Reshaping a nanobody against Clunio marinus CLUMA_CG000664

The target, CLUMA_CG000664 isoform A (possibly a single domain of it): MATPITPDDWKKIELIKIIEKYDVLYRRDKIKEIREKNEAWQMVLAEYRLIDEETDEESCRRLWRIIRGQFVASQPKVYTLAPYLKFLLVSIVPI

The starting nanobody: EVQLVESGGGVVQPGGSLRLSCVASRITSRRLAIAWYRQTPGNQRDWLATILFLGTELYADSVKGRFTVSRDNAKNTVYLQMNSLRPEDTALYYCRDMKTDYWGQGTLVTVSS

In silico complex, binder last:
Amino acid sequence: MATPITPDDWKKIELIKIIEKYDVLYRRDKIKEIREKNEAWQMVLAEYRLIDEETDEESCRRLWRIIRGQFVASQPKVYTLAPYLKFLLVSIVPI
Amino acid sequence: EVQLVESGGGVVQPGGSLRLSCVASRITSRRLAIAWYRQTPGNQRDWLATILFLGTELYADSVKGRFTVSRDNAKNTVYLQMNSLRPEDTALYYCRDMKTDYWGQGTLVTVSS
């Protein structure tokens, strides 16, 4: 049984929701140009600064790596934020 | 500093409904992130529901399916819709601004026959 969502998790959920909009950051089925990825991170940063005005791109990327790492390390256990990360489980590959 | 004013509390029979409002002023963001809590005498404030900056709604297990949080950004207002009310929902209800951690003064909800 997953632990309950706490206030410490709320900023993570906000970042997850922003990143979900930019599939170049997580989709595995295409060769991705570095320019496209960099542009997506700039858009993520711009939106996340509405929540955390003093953040920077490095901090956002690091937080995302932590979230993904926690998700992977939790398997097969249920991860508290897993309901918000279902888009990572969807793959266009096997098509 | 942000100011929060709760309203909409009152006396209602079991099974009834109420809609609480949390109106914010002096805010520095275009969007409100608001958490709802309630408190009974002698106890700590219990978290109920939160609406985050981007609109994500979070609920405590104790109120899922009965309470709904929503927001009207044009009015700087967050609502808590409370359905199927029970005597144990009787409490003082507060909203909390998640950016500043500032609290409102509270609105009393009484559920009794």

Numbering runs sequentially along each chain rather than by an antibody scheme. No binding measurements enter this account; every structure and outcome is computed.

The starting site centres on a target helix bearing W10, I13, E14 and I18, with I51 on another helix and I5 in the N-terminal loop. The binder's A35, W47, T50, L52, L58 and M98 gather around W10, while F53 and L54 of CDR2 hydrogen-bond to target E14 through their backbones. Each variant is made from, and compared with, the best design so far, which I call the working design.

Variant 1. The predicted affinity conferred by L52→F + L58→V + K99→Q trails that of the starting design by a wide margin. L52 normally lies against target W10, I13 and E14, L58 against I5, W10 and I13, and K99 just grazes E53. The variant has no reliable pose, and the three effects cannot be separated.

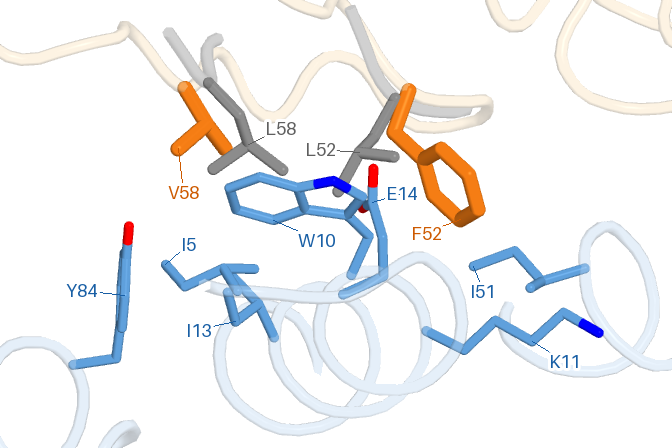
L52→F and L58→V near target I5, W10, I13 and E14, with old side chains gray, new ones orange and target residues blue. Only one of the repeated predictions is pictured each time, with dashes for its possible hydrogen bonds; the text counts only contacts that most of the models share.

Variant 2. Versus the working design, the L52→R variant is probably a far weaker binder. It finds no convincing placement. I infer that a long, charged side chain suits the greasy surface of target W10 and I13 poorly, even with E14 nearby as a possible partner.

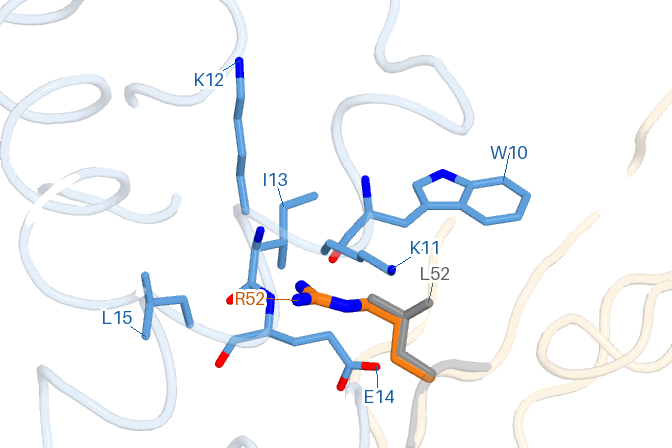
L52→R laid onto the earlier pose, beside target W10, I13 and E14.

Variant 3. With F53→Y, the binder likely ranks alongside the working design. Tyrosine keeps the backbone hydrogen bond to target E14 and the packing against E14 and I51. The added hydroxyl appears to neither help nor hurt, and F53 stays.

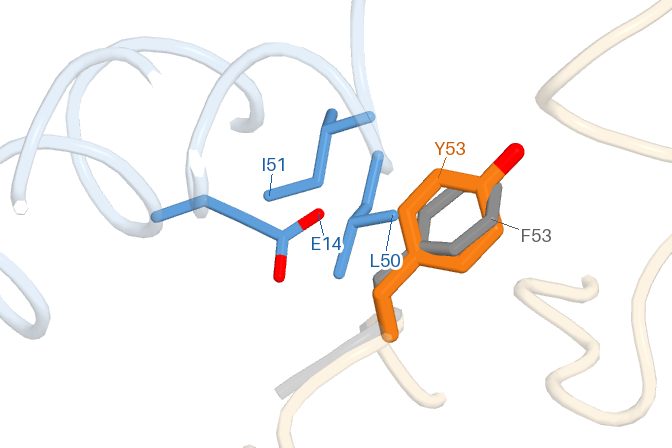
F53→Y with target E14, L50 and I51.

Variant 4. In silico, the L58→K + M98→Y variant's affinity falls sharply relative to the working design. Both original residues touch target W10, and L58 also covers I5 and I13. Charge or bulk could upset this hydrophobic cluster, but without a dependable pose I cannot say which matters.

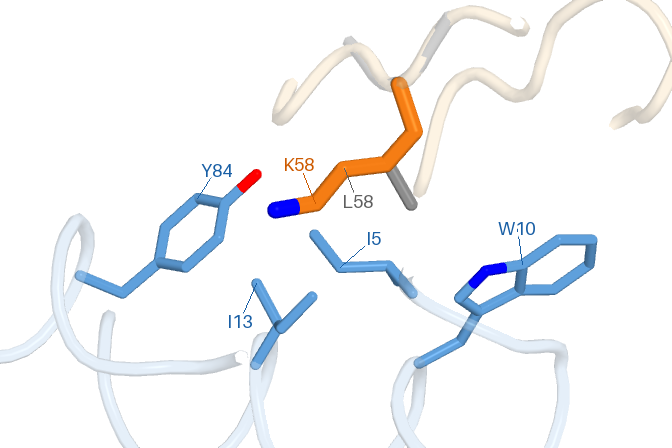
L58→K laid onto the earlier pose, near target I5, W10 and I13.

Variant 5. Our model suggests that L52→K + L54→I + L58→R severely hinders recognition of the target. No clear binding mode emerges. Two leucines facing target W10 and I13 become cations, while the one against E14, I18 and I51 changes shape. The charges are plausible culprits, though neither is tested alone.

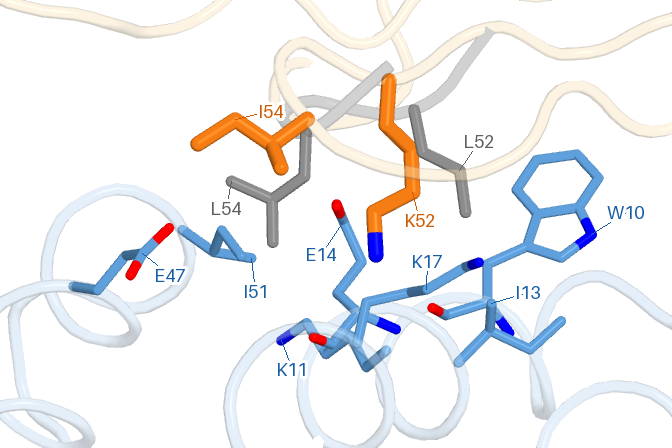
L52→K and L54→I laid onto the earlier pose, near target W10, I13, E14 and I51.

Variant 6. The affinity predicted for S29→T + L52→D + T56→G is far below that of the working design, with the pose again unresolved. S29 only brushes target L50, and T56 skims I13, K17 and Y84. I suspect the aspartate, which trades leucine's packing for a negative charge beside target E14.

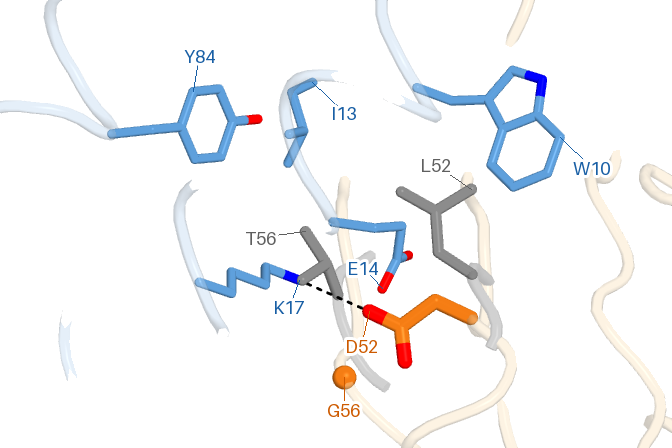
L52→D and T56→G near target W10, I13, E14 and K17.

Variant 7. Against the working design, the S29→D + F53→Y + D101→N variant is probably an equally good binder. Position 29 gives up its faint touch on target L50, and 101 has no lasting contact either way. Y53 retains its backbone bond to E14 and now rests on L50 and I51. None of the three is kept.

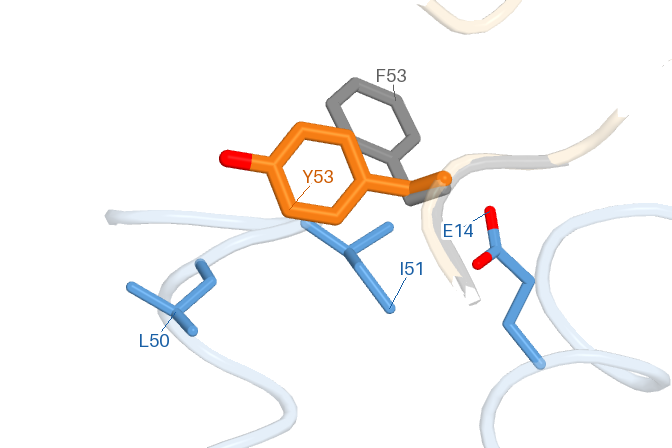
F53→Y beside target E14, L50 and I51.

Variant 8. With S29→N + L52→Y + L58→A, the binder likely ranks below the working design. Its placement is uncertain. Tyrosine may crowd the target's W10–I13–E14 surface, and alanine would cover less of I5, W10 and I13, but these remain guesses.

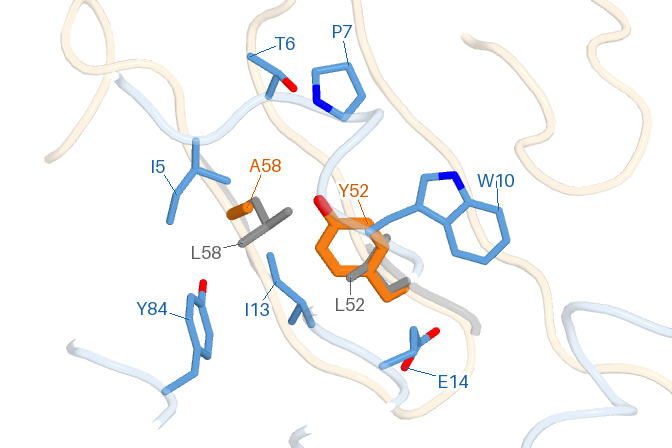
L52→Y and L58→A near target I5, W10, I13 and E14.

Variant 9. The computed affinity of A33→P + T50→D + F53→I improves over the working design, and the pose shifts. P33 in CDR1 meets target W10, which alanine did not steadily reach. I53 also picks up W10, keeping I51 and the backbone bond to E14, while position 50 leaves W10 and just reaches I5. Binder K99 settles on W10, and L58 exchanges W10 and I13 for Y84. A better seat for the tryptophan may be the reason, though no single mutation can claim it. All three carry forward.

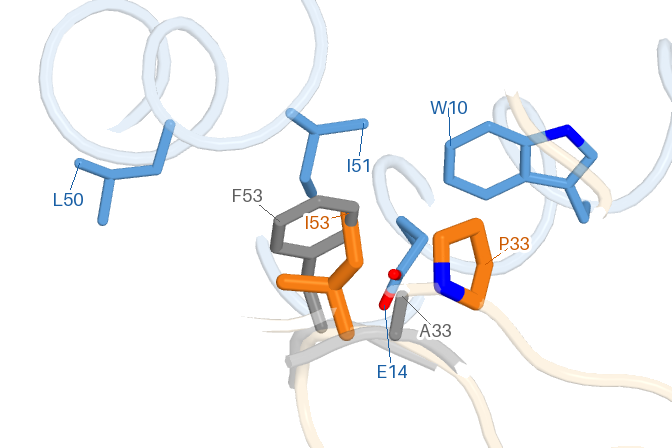
F53→I and A33→P with target W10, E14, L50 and I51.

Variant 10. Our model suggests that P33→Y greatly impairs recognition of the target. Proline's compact ring sits against target W10, whereas the tyrosine variant has no trustworthy pose. The larger ring may not fit, or CDR1 may need proline's stiffness.

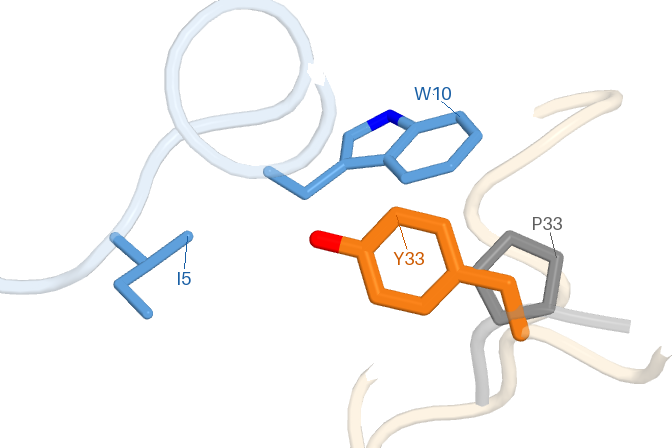
P33→Y laid onto the earlier pose, near target I5 and W10.

Variant 11. The predicted affinity conferred by Y59→S exceeds that of the working design. Y59 has no persistent target contact and serine only grazes A2, so the effect looks indirect. Binder W47 gains target T3, D50 now packs against I5 and hydrogen-bonds to its backbone, and L58 lets go of Y84. Removing the ring perhaps lets the target's N-terminal loop settle closer. S59 is kept.

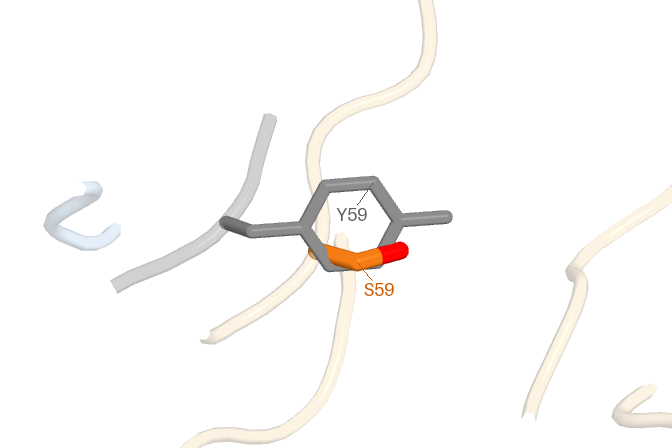
Y59→S, with no target residue close enough to be drawn.

Variant 12. Versus the working design, the L58→V + M98→L variant is probably the stronger binder. Position 58 moves from target A2 to I5. M98 lay on I5 alone, whereas L98 spans I5, P7 and W10 and hydrogen-bonds to W10 through its backbone. Binder R96 and D101 also close onto P7. Branched aliphatics seem to suit this nonpolar stretch, and both carry forward with the credit undivided. V58 also appeared in variant 1, with different companions and background.

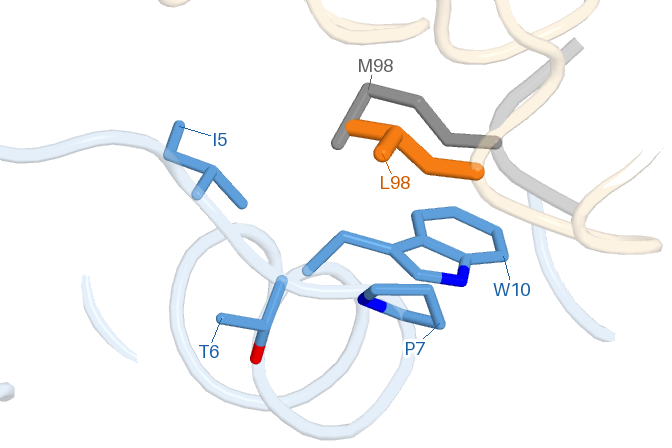
M98→L with target I5, T6, P7 and W10.

Variant 13. With T56→V + K99→P, the binder likely ranks far below the working design. V56 leans on target K17 more firmly than threonine did, and P99 still touches W10, but binder R96 and D101 lose P7. Proline may distort CDR3, although the valine cannot be excluded.

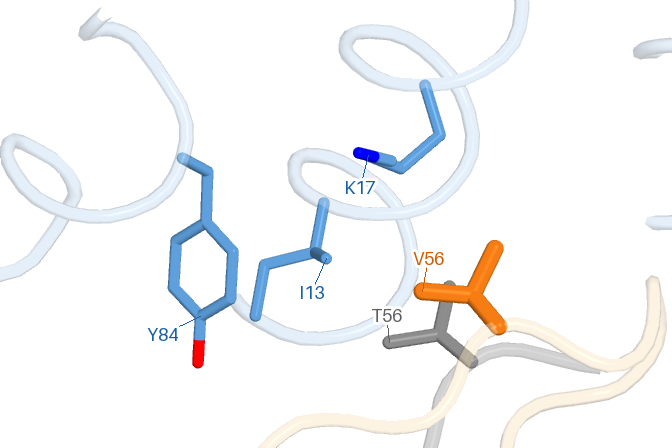
T56→V with target I13, K17 and Y84.

Variant 14. In silico, the L98→K variant's affinity drops steeply relative to the working design. Lysine still lies on target W10 but loses I5, P7 and the backbone hydrogen bond. Binder W47 slips from A2 and T3 to I5, and D50's bond to I5 breaks, while L52 gains W10. Leucine apparently helps seat the target's N-terminal loop in a way a flexible cation cannot.

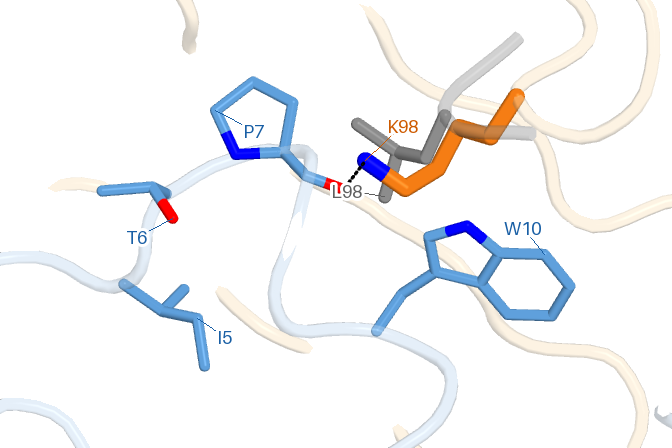
L98→K with target I5, T6, P7 and W10.

Variant 15. Our model suggests that L54→T strongly hinders recognition of the target. Leucine bridges the target's helices, touching E14, I18, L50 and I51. Threonine keeps I18 and I51 and adds E47, but loses L50 and E14, including the backbone hydrogen bond. It is presumably too short and polar to anchor this part of CDR2.

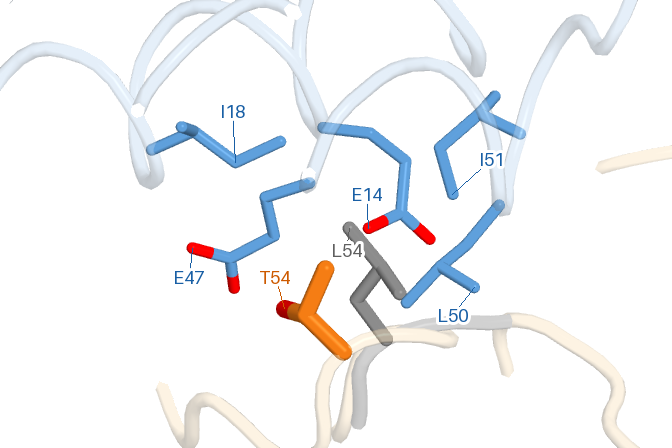
L54→T with target E14, I18, E47, L50 and I51.

Variant 16. The modelled affinity conferred by K99→L trails far behind that of the working design. Leucine still contacts target W10, but the pose shifts. Binder R30 gains a salt bridge to E53 and a hydrogen bond to the L50 backbone, while W47 abandons A2, T3 and P4 for I5. The new polar bonds seem not to repay the lost grip on the N-terminus; the contacts do not explain why leucine triggers the shift.

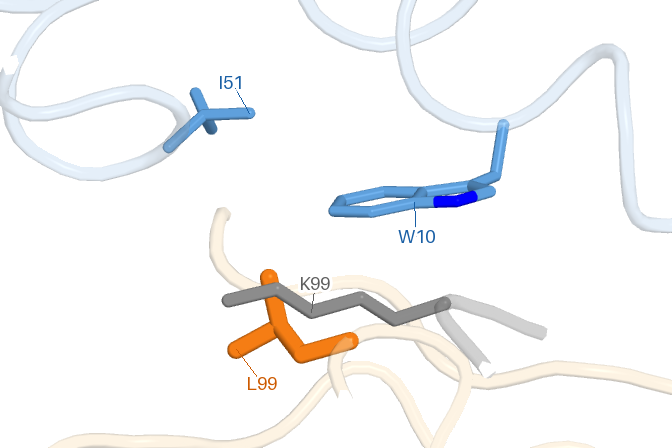
K99→L with target W10 and I51.

Variant 17. Compared with the working design, the P33→N + L98→W variant is probably much the weaker binder. The model cannot place it with confidence. Two residues that cradle target W10 change together, one becoming polar and the other much larger, and either could be responsible.

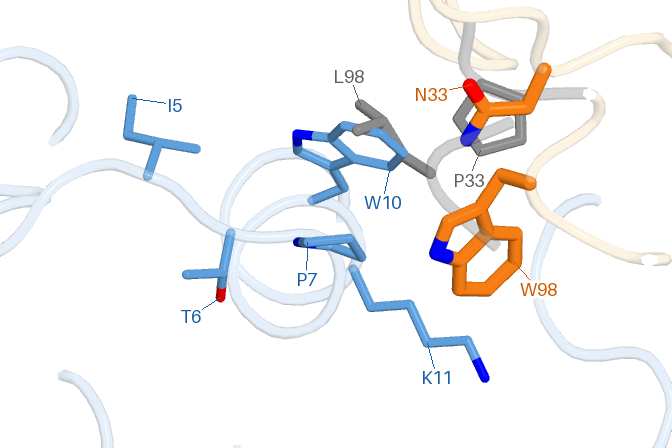
L98→W and P33→N near target I5, P7 and W10.

Variant 18. With T56→A + S59→T + L98→Y, the binder likely ranks far beneath the working design. Positions 56 and 59 remain marginal, brushing target K17 and A2 respectively. Y98 keeps I5 and W10 and hydrogen-bonds to the I5 backbone, but gives up P7 and the bond to W10; binder D101 also leaves P7. The changed contacts point to tyrosine, without isolating it.

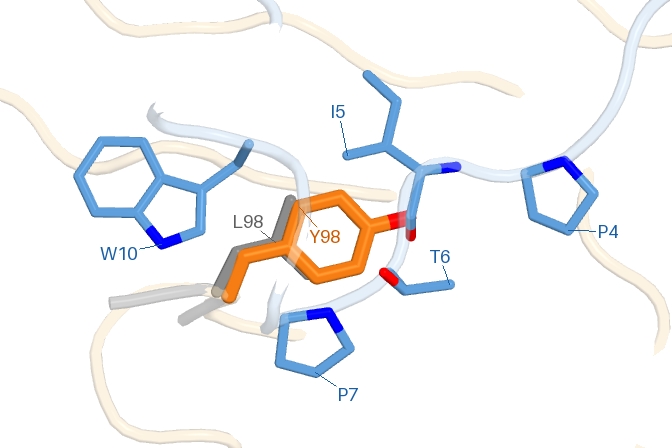
L98→Y with target P4, I5, P7 and W10.

Variant 19. In silico, the I53→V variant's affinity is on par with the working design. Valine no longer reaches target W10 but keeps I51 and the backbone bond to E14, suggesting that this particular touch on W10 is dispensable. I53 stays.

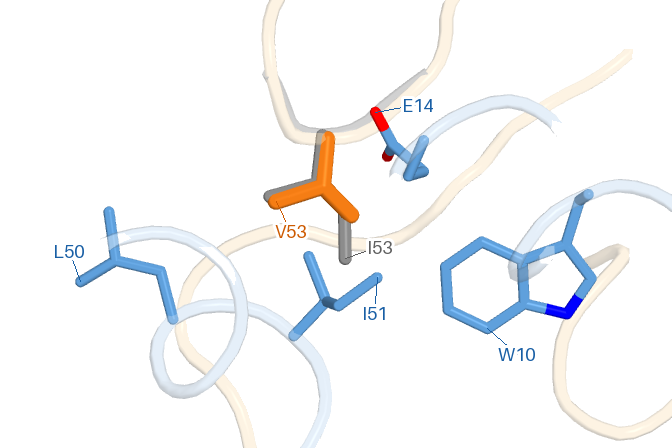
I53→V with target W10, E14, L50 and I51.

The best design overall is variant 12, carrying A33→P + T50→D + F53→I + L58→V + Y59→S + M98→L. It has a confidently modelled interface and is predicted to bind far better than the start.

Its sequence: EVQLVESGGGVVQPGGSLRLSCVASRITSRRLPIAWYRQTPGNQRDWLADILILGTEVSADSVKGRFTVSRDNAKNTVYLQMNSLRPEDTALYYCRDLKTDYWGQGTLVTVSS

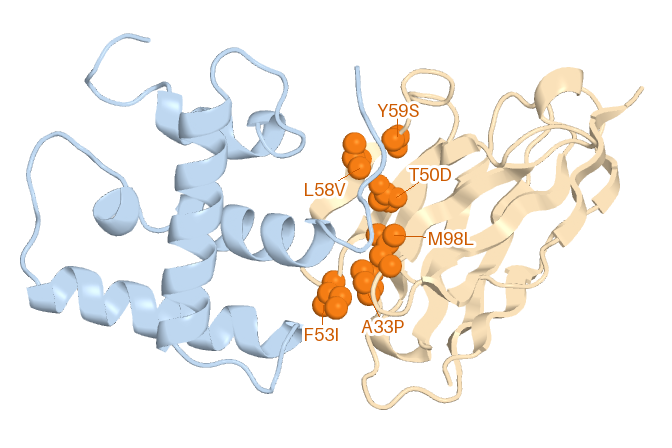
The whole final complex, with the target pale blue, the binder pale orange and side chains that differ from the start as orange spheres.

The predictions favor a binder that cradles target W10 while holding the surfaces on either side. Around W10, they favor compact nonpolar residues, P33 and L98, together with K99, whose replacement by leucine is costly. Along the target's N-terminal loop, binder D61 meets M1, W47 covers A2 to P4, V58 and D50 hold I5, and R96, L98 and D101 close over P7. D50 supplies a hydrogen bond to the loop's backbone, and a small serine at 59 is preferred to tyrosine.

On the helices, the predictions favor leucine at binder 52, against target I5, I13 and E14, and at 54, against E14, I18, L50 and I51. Position 53 is more forgiving: tyrosine matches phenylalanine and valine matches isoleucine, each keeping I51 and the backbone bond to E14.

The clearest things to avoid are arginine at 52, tyrosine at 33, threonine at 54 and lysine at 98. Other charged or aromatic residues at 52, cations at 58 and aromatics at 98 also fare poorly, though only tested in combination. New polar contacts are not predicted to help when they come with a looser hold on the target's N-terminal loop or E14.